# Shaping a nanobody against ribosomal protein bS20

An acidic loop beside a partly nonpolar helical surface sets a binder two different tasks: to accommodate charged groups that are comfortable in water, and to fit closely against hydrocarbon next door. That was the problem posed by this site on the small ribosomal subunit protein bS20 from Chloroflexota.

The target sequence: MPAEKAHRRSKTKQLHNHSIMSETRTIVSAAKKAIASDEDTEQVQSLVNKAVQQLDKVAGKKLMHKNTAARSKSRLIASAKSATK

The starting binder, a 124-residue nanobody: QVQLQESGGGLVQPGGSLRLSCAASGRSISDSAMGWFRQAPGKGREFVASIIWIFGAIDYTDSVKGRFTISRDNAKNTMYLQMNNLKPEDTATYYCARIRSLRNVRSVESVDHWGQGTQVTVSS

Co-folded model of the target and the binder:
């Protein structure tokens, strides 16, 4: 009974975390696509801001290591800067 | 649709300072890439400075680095250009601009909206 209940709660948590991480990948991908497609700077800025906020959120929830989140933000920003050349 | 209005131009002696303002209306500039361009008599419009809000990414043409500072006040929907140590070569009509495209930000072709311009004259 206790072990079985703990297993169900762990599995429910795992599915929830997977959903959050899937959403995070989608948000980051949308920002990358906007940069690559030379979308309007206002749209690019909005999507990049959303991605940065989401990365900070998942790092704060410890669903992503803080160093991994920092690298992802840095790479996204570098991609946008590279597009300006 | 955004409307841009420059102010703060004038006549100043070499070494002097001016602060240009670009008041925006119709749309917030808080999520827009913005810039300043200038046009001297007999010349084409050239890049001076840009600010891209996502990183605070600020760029200047080489001839104004260390003398000019671009900034913004989002609450007032206004961009500024602080111009210090002005030189006769800085004499031009100054235009604020909304930059639509990240590609070739320094090009006039990246601009989709211009202000009417404000005259800056640096002469003794």
């Amino acid at each position: 009974m206790p072990a079985e209940k703990a297993h169900r709660r762990s599995k429910t948590k795992q599915l929830h975390n997977h959903s959050i991480m899937s959403e995070t990948r989608t948000i980051v991908s949308a920002a990358k696509k906007a940069i690559a497609s030379d979308e309007d700077t206002e749209q690019v800025q909005s999507l990049v801001n959303k991605a940065v906020q989401q990365l900070d959120k998942v790092a704060g929830k410890k669903l992503m290591h803080k160093n991994t989140a920092a690298r992802s933000k840095s790479r996204l920003i570098a991609s946008a800067k590279s597009a300006t050349k | 649709q955004v409307q841009l209005q420059e102010s703060g131009g004038g006549l100043v002696q070499p070494g002097g300072s001016l602060r240009l303002s670009c008041a925006a209306s119709g749309r917030s500039i808080s999520d827009s890439a913005m810039g300043w361009f200038r046009q001297a008599p007999g010349k084409g419009r050239e890049f001076v400075a840009s600010i891209i809000w996502i990183f605070g990414a600020i760029d200047y043409t080489d001839s104004v680095k260390g003398r000019f500072t671009i900034s913004r006040d989002n609450a007032k929907n206004t961009m500024y250009l602080q111009m210090n140590n002005l030189k006769p070569e800085d004499t031009a009509t100054y235009y604020c601009a909304r930059i639509r495209s990240l590609r070739n930000v320094r090009s006039v072709e990246s601009v989709d909206h211009w202000g009417q311009g404000t005259q800056v004259t640096v002469s003794s």

Residues are numbered sequentially along each chain, without an antibody numbering scheme. The structures and binding effects described here, however plausible, were all computed and never measured.

In the starting model, the nanobody's CDR3 loop lay along the target's acidic stretch of Asp38, Asp40 and Glu42. CDR1 approached Glu42 and Gln45, while CDR2 reached Val48, Ile77, Ala80 and Lys81 on the helices. Each step mutated the baseline, meaning the best design up to that point.

1. Arg100 to Leu and Arg103 to Ser, both in CDR3, were together predicted to weaken binding greatly. Arg100 had rested against the target's Asp40, and Arg103 had touched Asp38 and hydrogen-bonded to the Ala36 backbone. The variant had no reliable pose. Removing two positive charges beside an acidic loop was a likely cause, though their shares could not be separated.

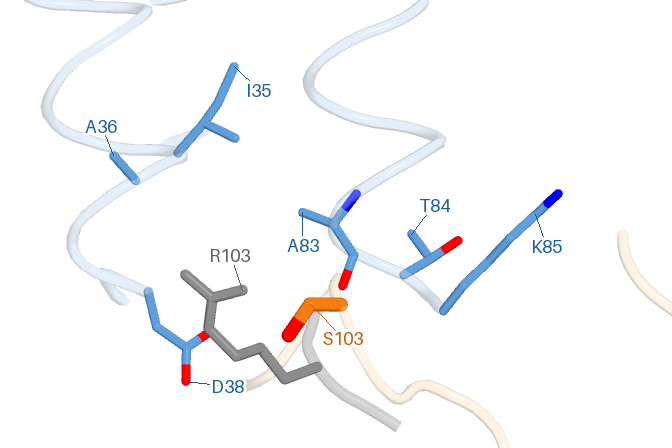
Arg103 to Ser, overlaid on the earlier pose near target Ala36 and Asp38, with the old side chain gray, the new one orange and target residues blue. Each close-up shows one of several predicted models, with close polar atoms joined by dashes; the text follows the consensus of the predictions, so the two can differ.

2. Ser32 to Ala in CDR1 left the ranking about the same. The serine had only grazed the target's Glu42 and Gln45, and alanine grazed just Gln45. The hydroxyl seemed dispensable, but the baseline kept serine for now.

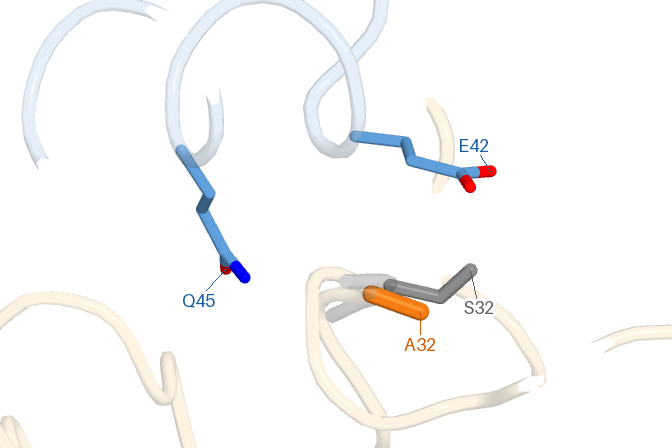
Ser32 to Ala, with target Glu42 and Gln45.

3. Ser101 to Arg in CDR3 made little predicted difference and was not kept. Serine had hydrogen-bonded to the target's Asp38, whereas arginine lay against that residue and bonded to its backbone. No salt bridge formed, suggesting that merely placing a positive charge near the acidic loop was not enough.

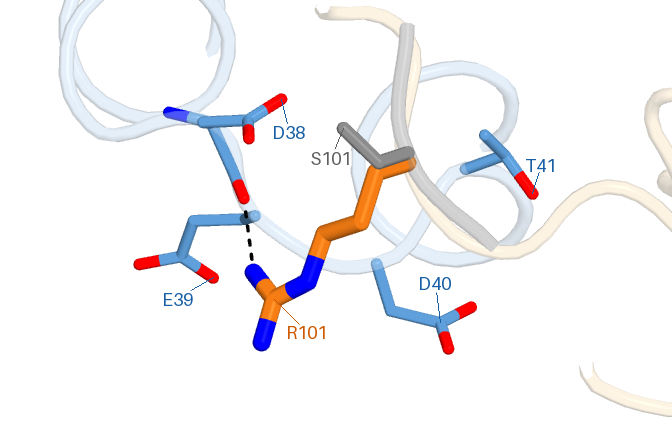
Ser101 to Arg, beside target Asp38, Glu39, Asp40 and Thr41.

4. Leu102 to Asn in CDR3 ranked lower. Leucine had packed against the target's Thr41, Ala83 and Thr84, with a backbone hydrogen bond to Asp38. The asparagine variant could not be placed with confidence; perhaps its short, polar side chain gave up that packing without reaching new partners.

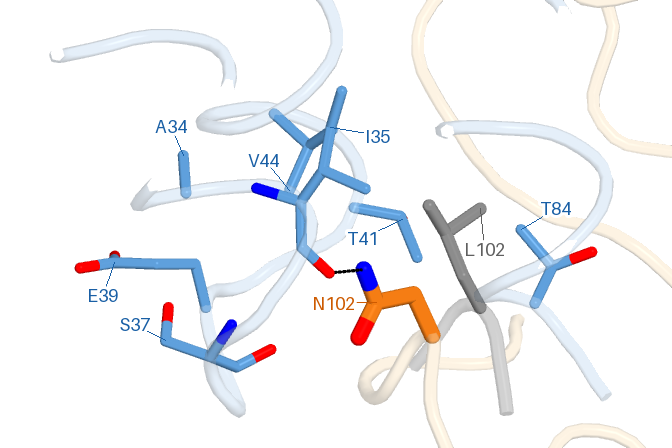
Leu102 to Asn, among target Ala34, Ile35, Thr41 and Thr84.

5. Asp31 to Trp in CDR1, combined with Leu102 to Lys in CDR3, ranked far lower. The pair removed a negative charge near the target's Glu42, but also the leucine's packing on Thr41, Ala83 and Thr84. No dependable pose emerged, and either mutation could have been responsible.

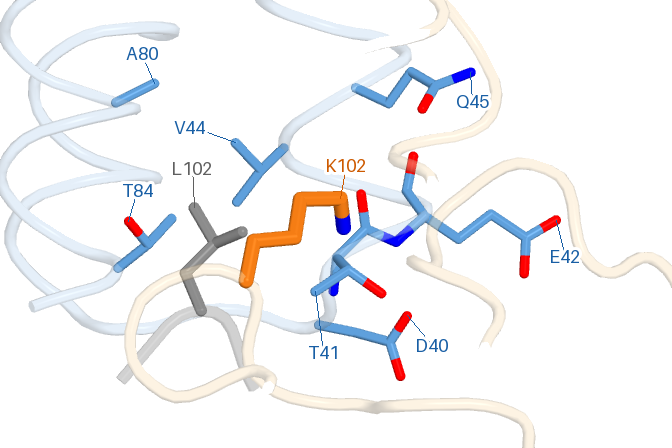
Leu102 to Lys, overlaid on the earlier pose near target Thr41, Val44 and Thr84.

6. Ile99 to Val in CDR3 was predicted to weaken binding. Both residues made the same backbone hydrogen bond to the target's Thr41, so the local contacts did not explain the drop. Elsewhere, the binder's Phe55 lost touch with target Ile77, hinting that isoleucine helped position the loops.

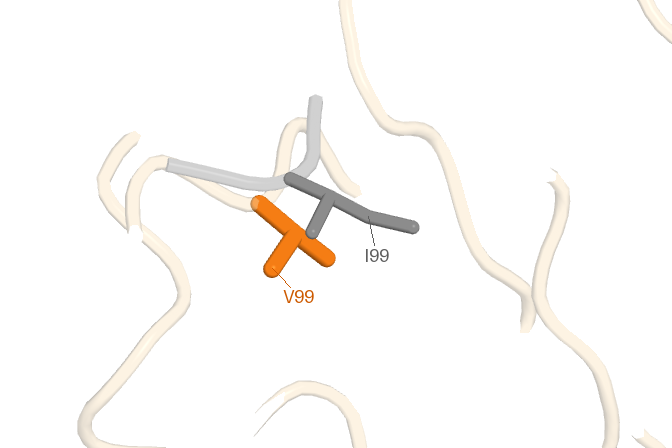
Ile99 to Val, with no target residue close enough to draw.

7. Asp31 to Met and Ser32 to Ala, both in CDR1, were predicted to strengthen binding, and the pair entered the baseline. Asp31 had held a negative charge close to the target's Glu42. Methionine removed that repulsion, packed along Gln45 and Asn49, and made a backbone hydrogen bond to Gln45. Ala32 remained at the fringe. Since alanine alone had changed little in step 2, methionine probably supplied the gain.

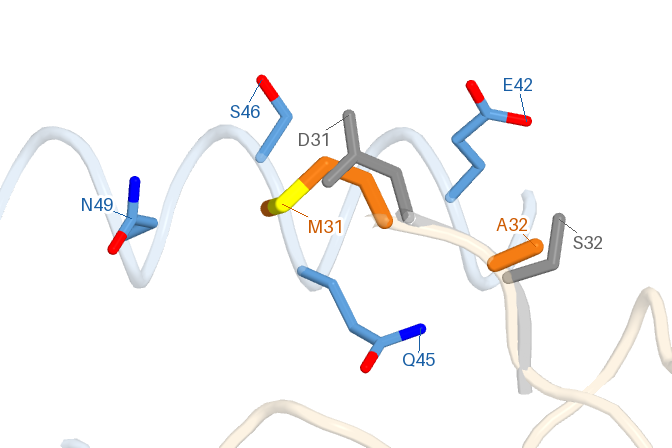
Asp31 to Met and Ser32 to Ala, with target Glu42, Gln45, Ser46 and Asn49.

8. Ala32 to Phe in CDR1 lowered the ranking. Alanine had scarcely reached the target, while phenylalanine made a backbone hydrogen bond to Gln45, and packing increased elsewhere. Those contacts did not account for the loss. With serine and alanine both tolerated, the ring may simply have been too bulky for the loop.

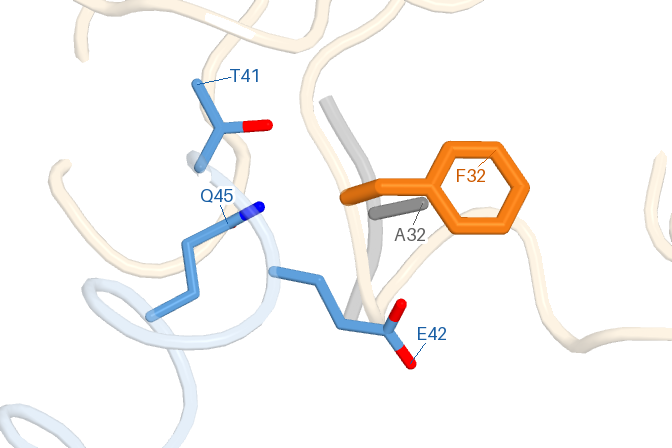
Ala32 to Phe, near target Thr41, Glu42 and Gln45.

9. Arg106 to Tyr in CDR3 ranked about level with the baseline and was left out. Arginine had brushed the target's terminal Lys85, and tyrosine made no lasting contact. The binder's Leu102 and Val105 traded backbone bonds to Lys85 for other nearby contacts, apparently an even exchange.

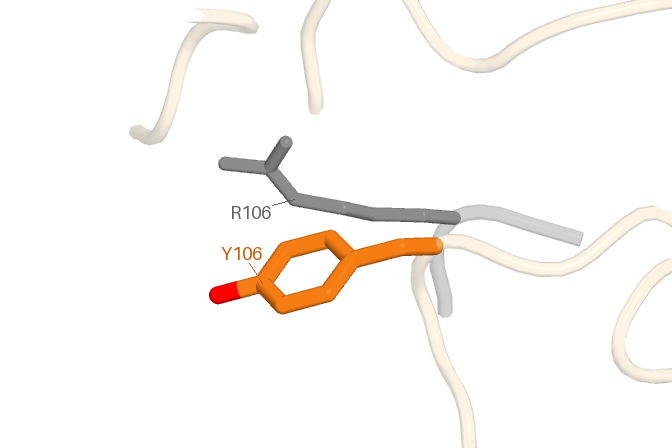
Arg106 to Tyr, with no target residue within drawing range.

10. Ser28 to Asn in CDR1 had no clear effect on predicted binding, so serine stayed. Each only skimmed the target's Glu42, as might be expected for small polar residues at the edge of an interface.

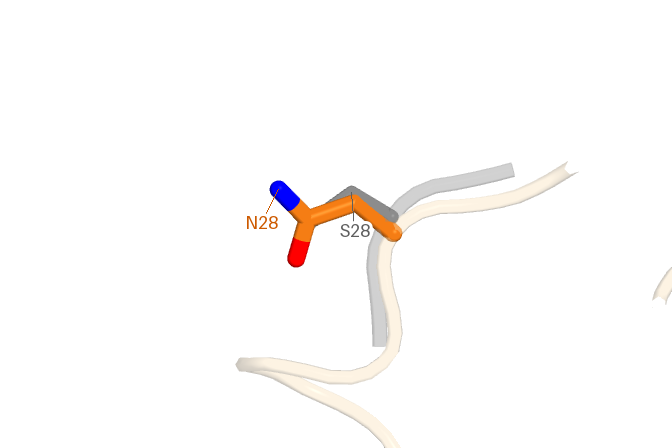
Ser28 to Asn, with no target residue near enough to show.

11. Arg27 to Asn in CDR1 and Arg103 to Asn in CDR3 sent the ranking sharply down. Arg27 had formed a salt bridge with the target's Glu42, while Arg103 had reached the Ala36 backbone and Asp38. The variant lacked a trustworthy pose. As in step 1, losing two arginines seemed costly against this acidic surface, but neither was tested alone.

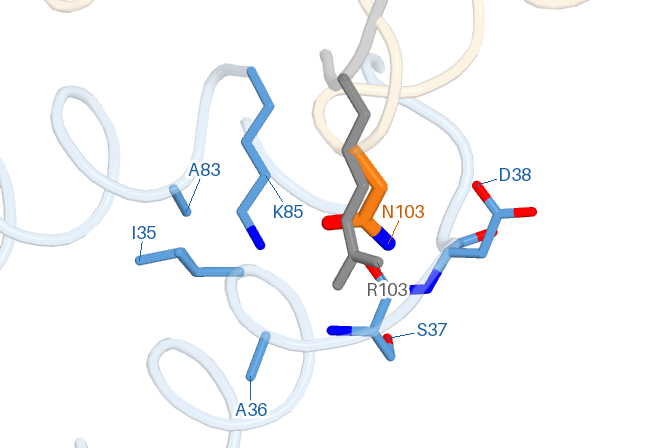
Arg103 to Asn, near target Ala36, Ser37 and Asp38.

12. With Arg98 to Asn in CDR3, binding was predicted to weaken. Arginine had formed salt bridges with both Asp40 and Glu42 of the target, whereas the shorter, neutral asparagine held no steady contact. Some added CDR2 packing apparently could not replace that charge pairing.

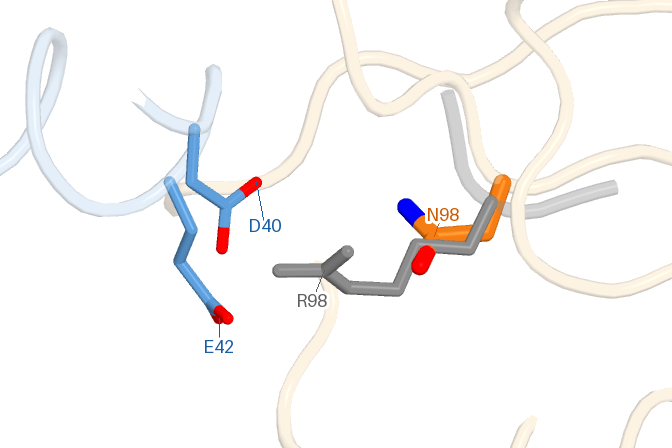
Arg98 to Asn, with target Asp40 and Glu42.

13. Trp53 to Ala in CDR2 left predicted binding essentially unchanged and was not adopted. In this baseline, tryptophan's contact had been a backbone hydrogen bond to the target's Gln45, which alanine hardly reached. Other contacts shifted in both directions. The large ring seemed to contribute little at this stage.

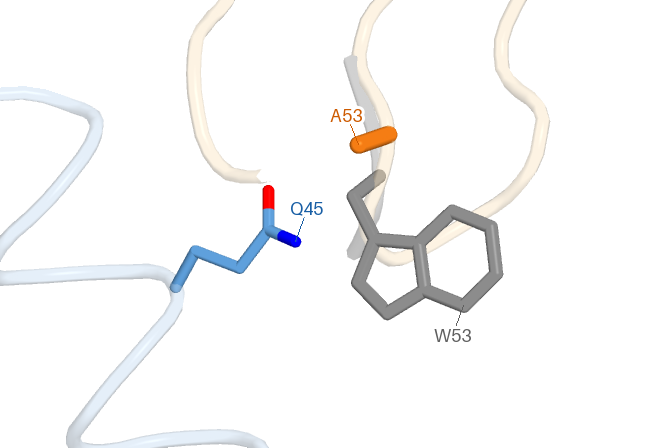
Trp53 to Ala, beside target Gln45.

14. Ile99 to Glu in CDR3 ranked much lower. Isoleucine had made a backbone hydrogen bond to the target's Thr41, and the glutamate variant found no convincing pose. An extra negative charge near the acidic loop may have hurt. Because valine had also fallen short, isoleucine's size and shape probably mattered too.

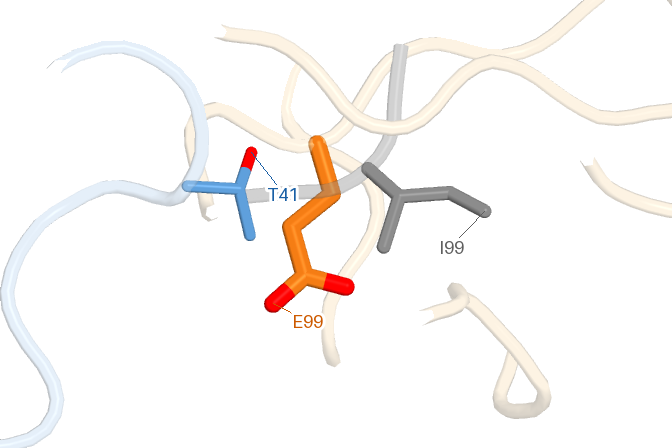
Ile99 to Glu, overlaid on the earlier pose beside target Thr41.

15. Phe55 to Trp in CDR2 ranked higher and joined the baseline. Phenylalanine had packed on the target's Ile77, Ala80 and Lys81. Tryptophan kept Ile77 and reached Gln45 and Val48, while the binder's Trp53 settled against Val44 and Ala80. The larger ring plausibly let the two aromatics cover the nonpolar surface between the helices more fully.

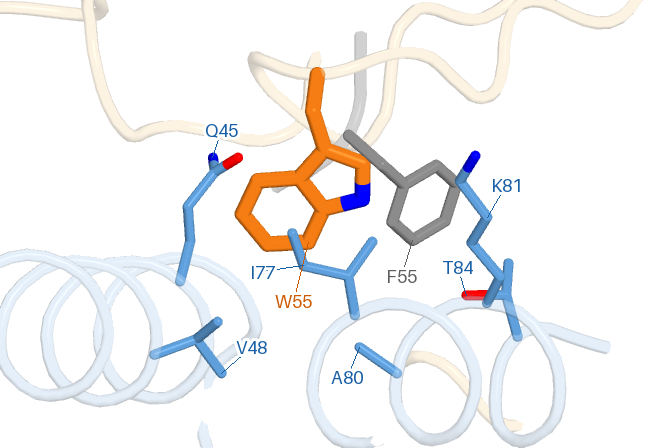
Phe55 to Trp, among target Gln45, Val48, Ile77, Ala80 and Lys81.

16. Met31 to Tyr in CDR1, with Arg103 to Thr in CDR3, was predicted to weaken binding. Tyrosine retained methionine's contacts, adding packing on the target's Ser46 and a hydrogen bond to Asn49. Threonine replaced arginine's salt bridge to Asp38 with a neutral hydrogen bond, and the binder's Trp53 lost its packing on Val44, Gln45 and Ala80. Either loss could have outweighed the gains, and neither mutation was isolated.

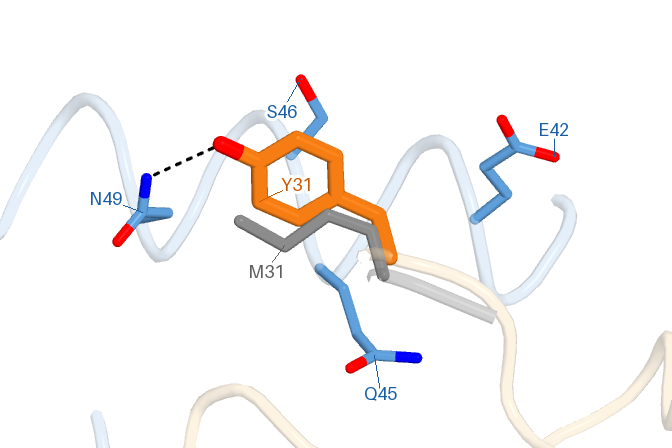
Met31 to Tyr, with target Glu42, Gln45, Ser46 and Asn49.

17. Leu102 to Arg in CDR3 raised the ranking and became the baseline. Leucine had packed on the target's Thr41 and Thr84. Arginine kept the Thr84 contact and a backbone bond to Lys85, and added hydrogen bonds to the backbones of Ala34, Ile35, Ser37 and Glu39, although the binder's Arg100 lost a salt bridge to Asp38. A guanidinium group can donate to several carbonyls at once where a helix ends. That reach and geometry may explain why arginine helped when asparagine had not, nor lysine in its paired test.

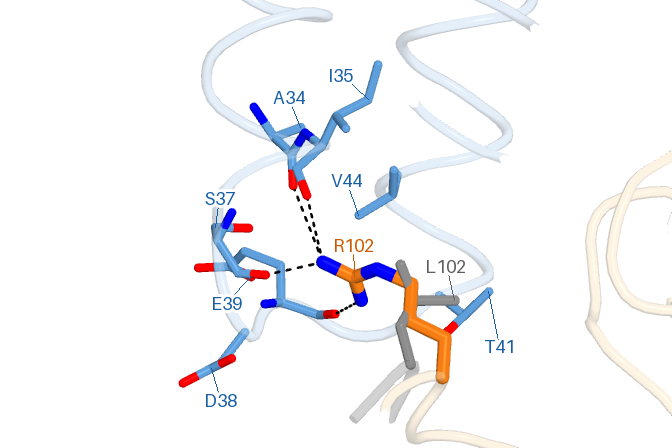
Leu102 to Arg, with target Ala34, Ile35, Ser37 and Glu39.

The best design carried Asp31 to Met, Ser32 to Ala, Phe55 to Trp and Leu102 to Arg. It ranked far higher than the start, though its predicted interface was only moderately confident.

Its sequence: QVQLQESGGGLVQPGGSLRLSCAASGRSISMAAMGWFRQAPGKGREFVASIIWIWGAIDYTDSVKGRFTISRDNAKNTMYLQMNNLKPEDTATYYCARIRSRRNVRSVESVDHWGQGTQVTVSS

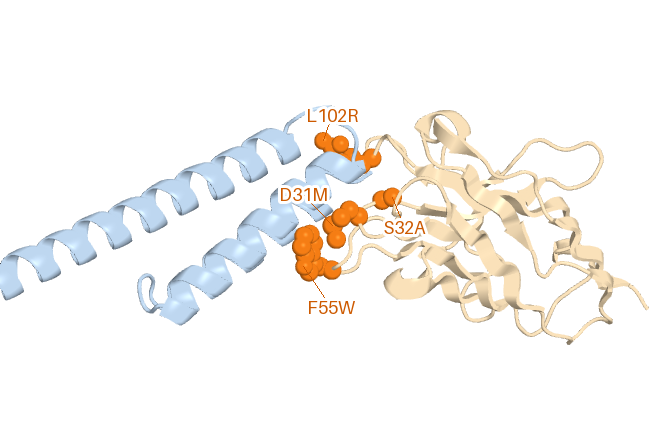
The whole final complex, with the target pale blue, the binder pale orange and side chains that differ from the start as orange spheres.

Against the target's acidic loop, the predictions favored arginines with specific partners: binder Arg98 pairing with Asp40 and Glu42, and Arg102 reaching the backbone from Ala34 to Glu39. Arg100 and Arg103 also looked worth keeping, as did Arg27, though all three were changed only in paired mutations. On the helices, the models preferred tryptophan at binder position 55, covering Val48 and Ile77 alongside Trp53, and neutral methionine at 31, lying along Gln45 and Asn49. Position 32 did best small and position 99 as isoleucine, while 28, 101 and 106 tolerated the substitutions tried. The predictions argued against negative charge at 31 or 99, a bulky ring at 32, a short polar residue at 102, and stripping arginines from the face that met the acidic loop.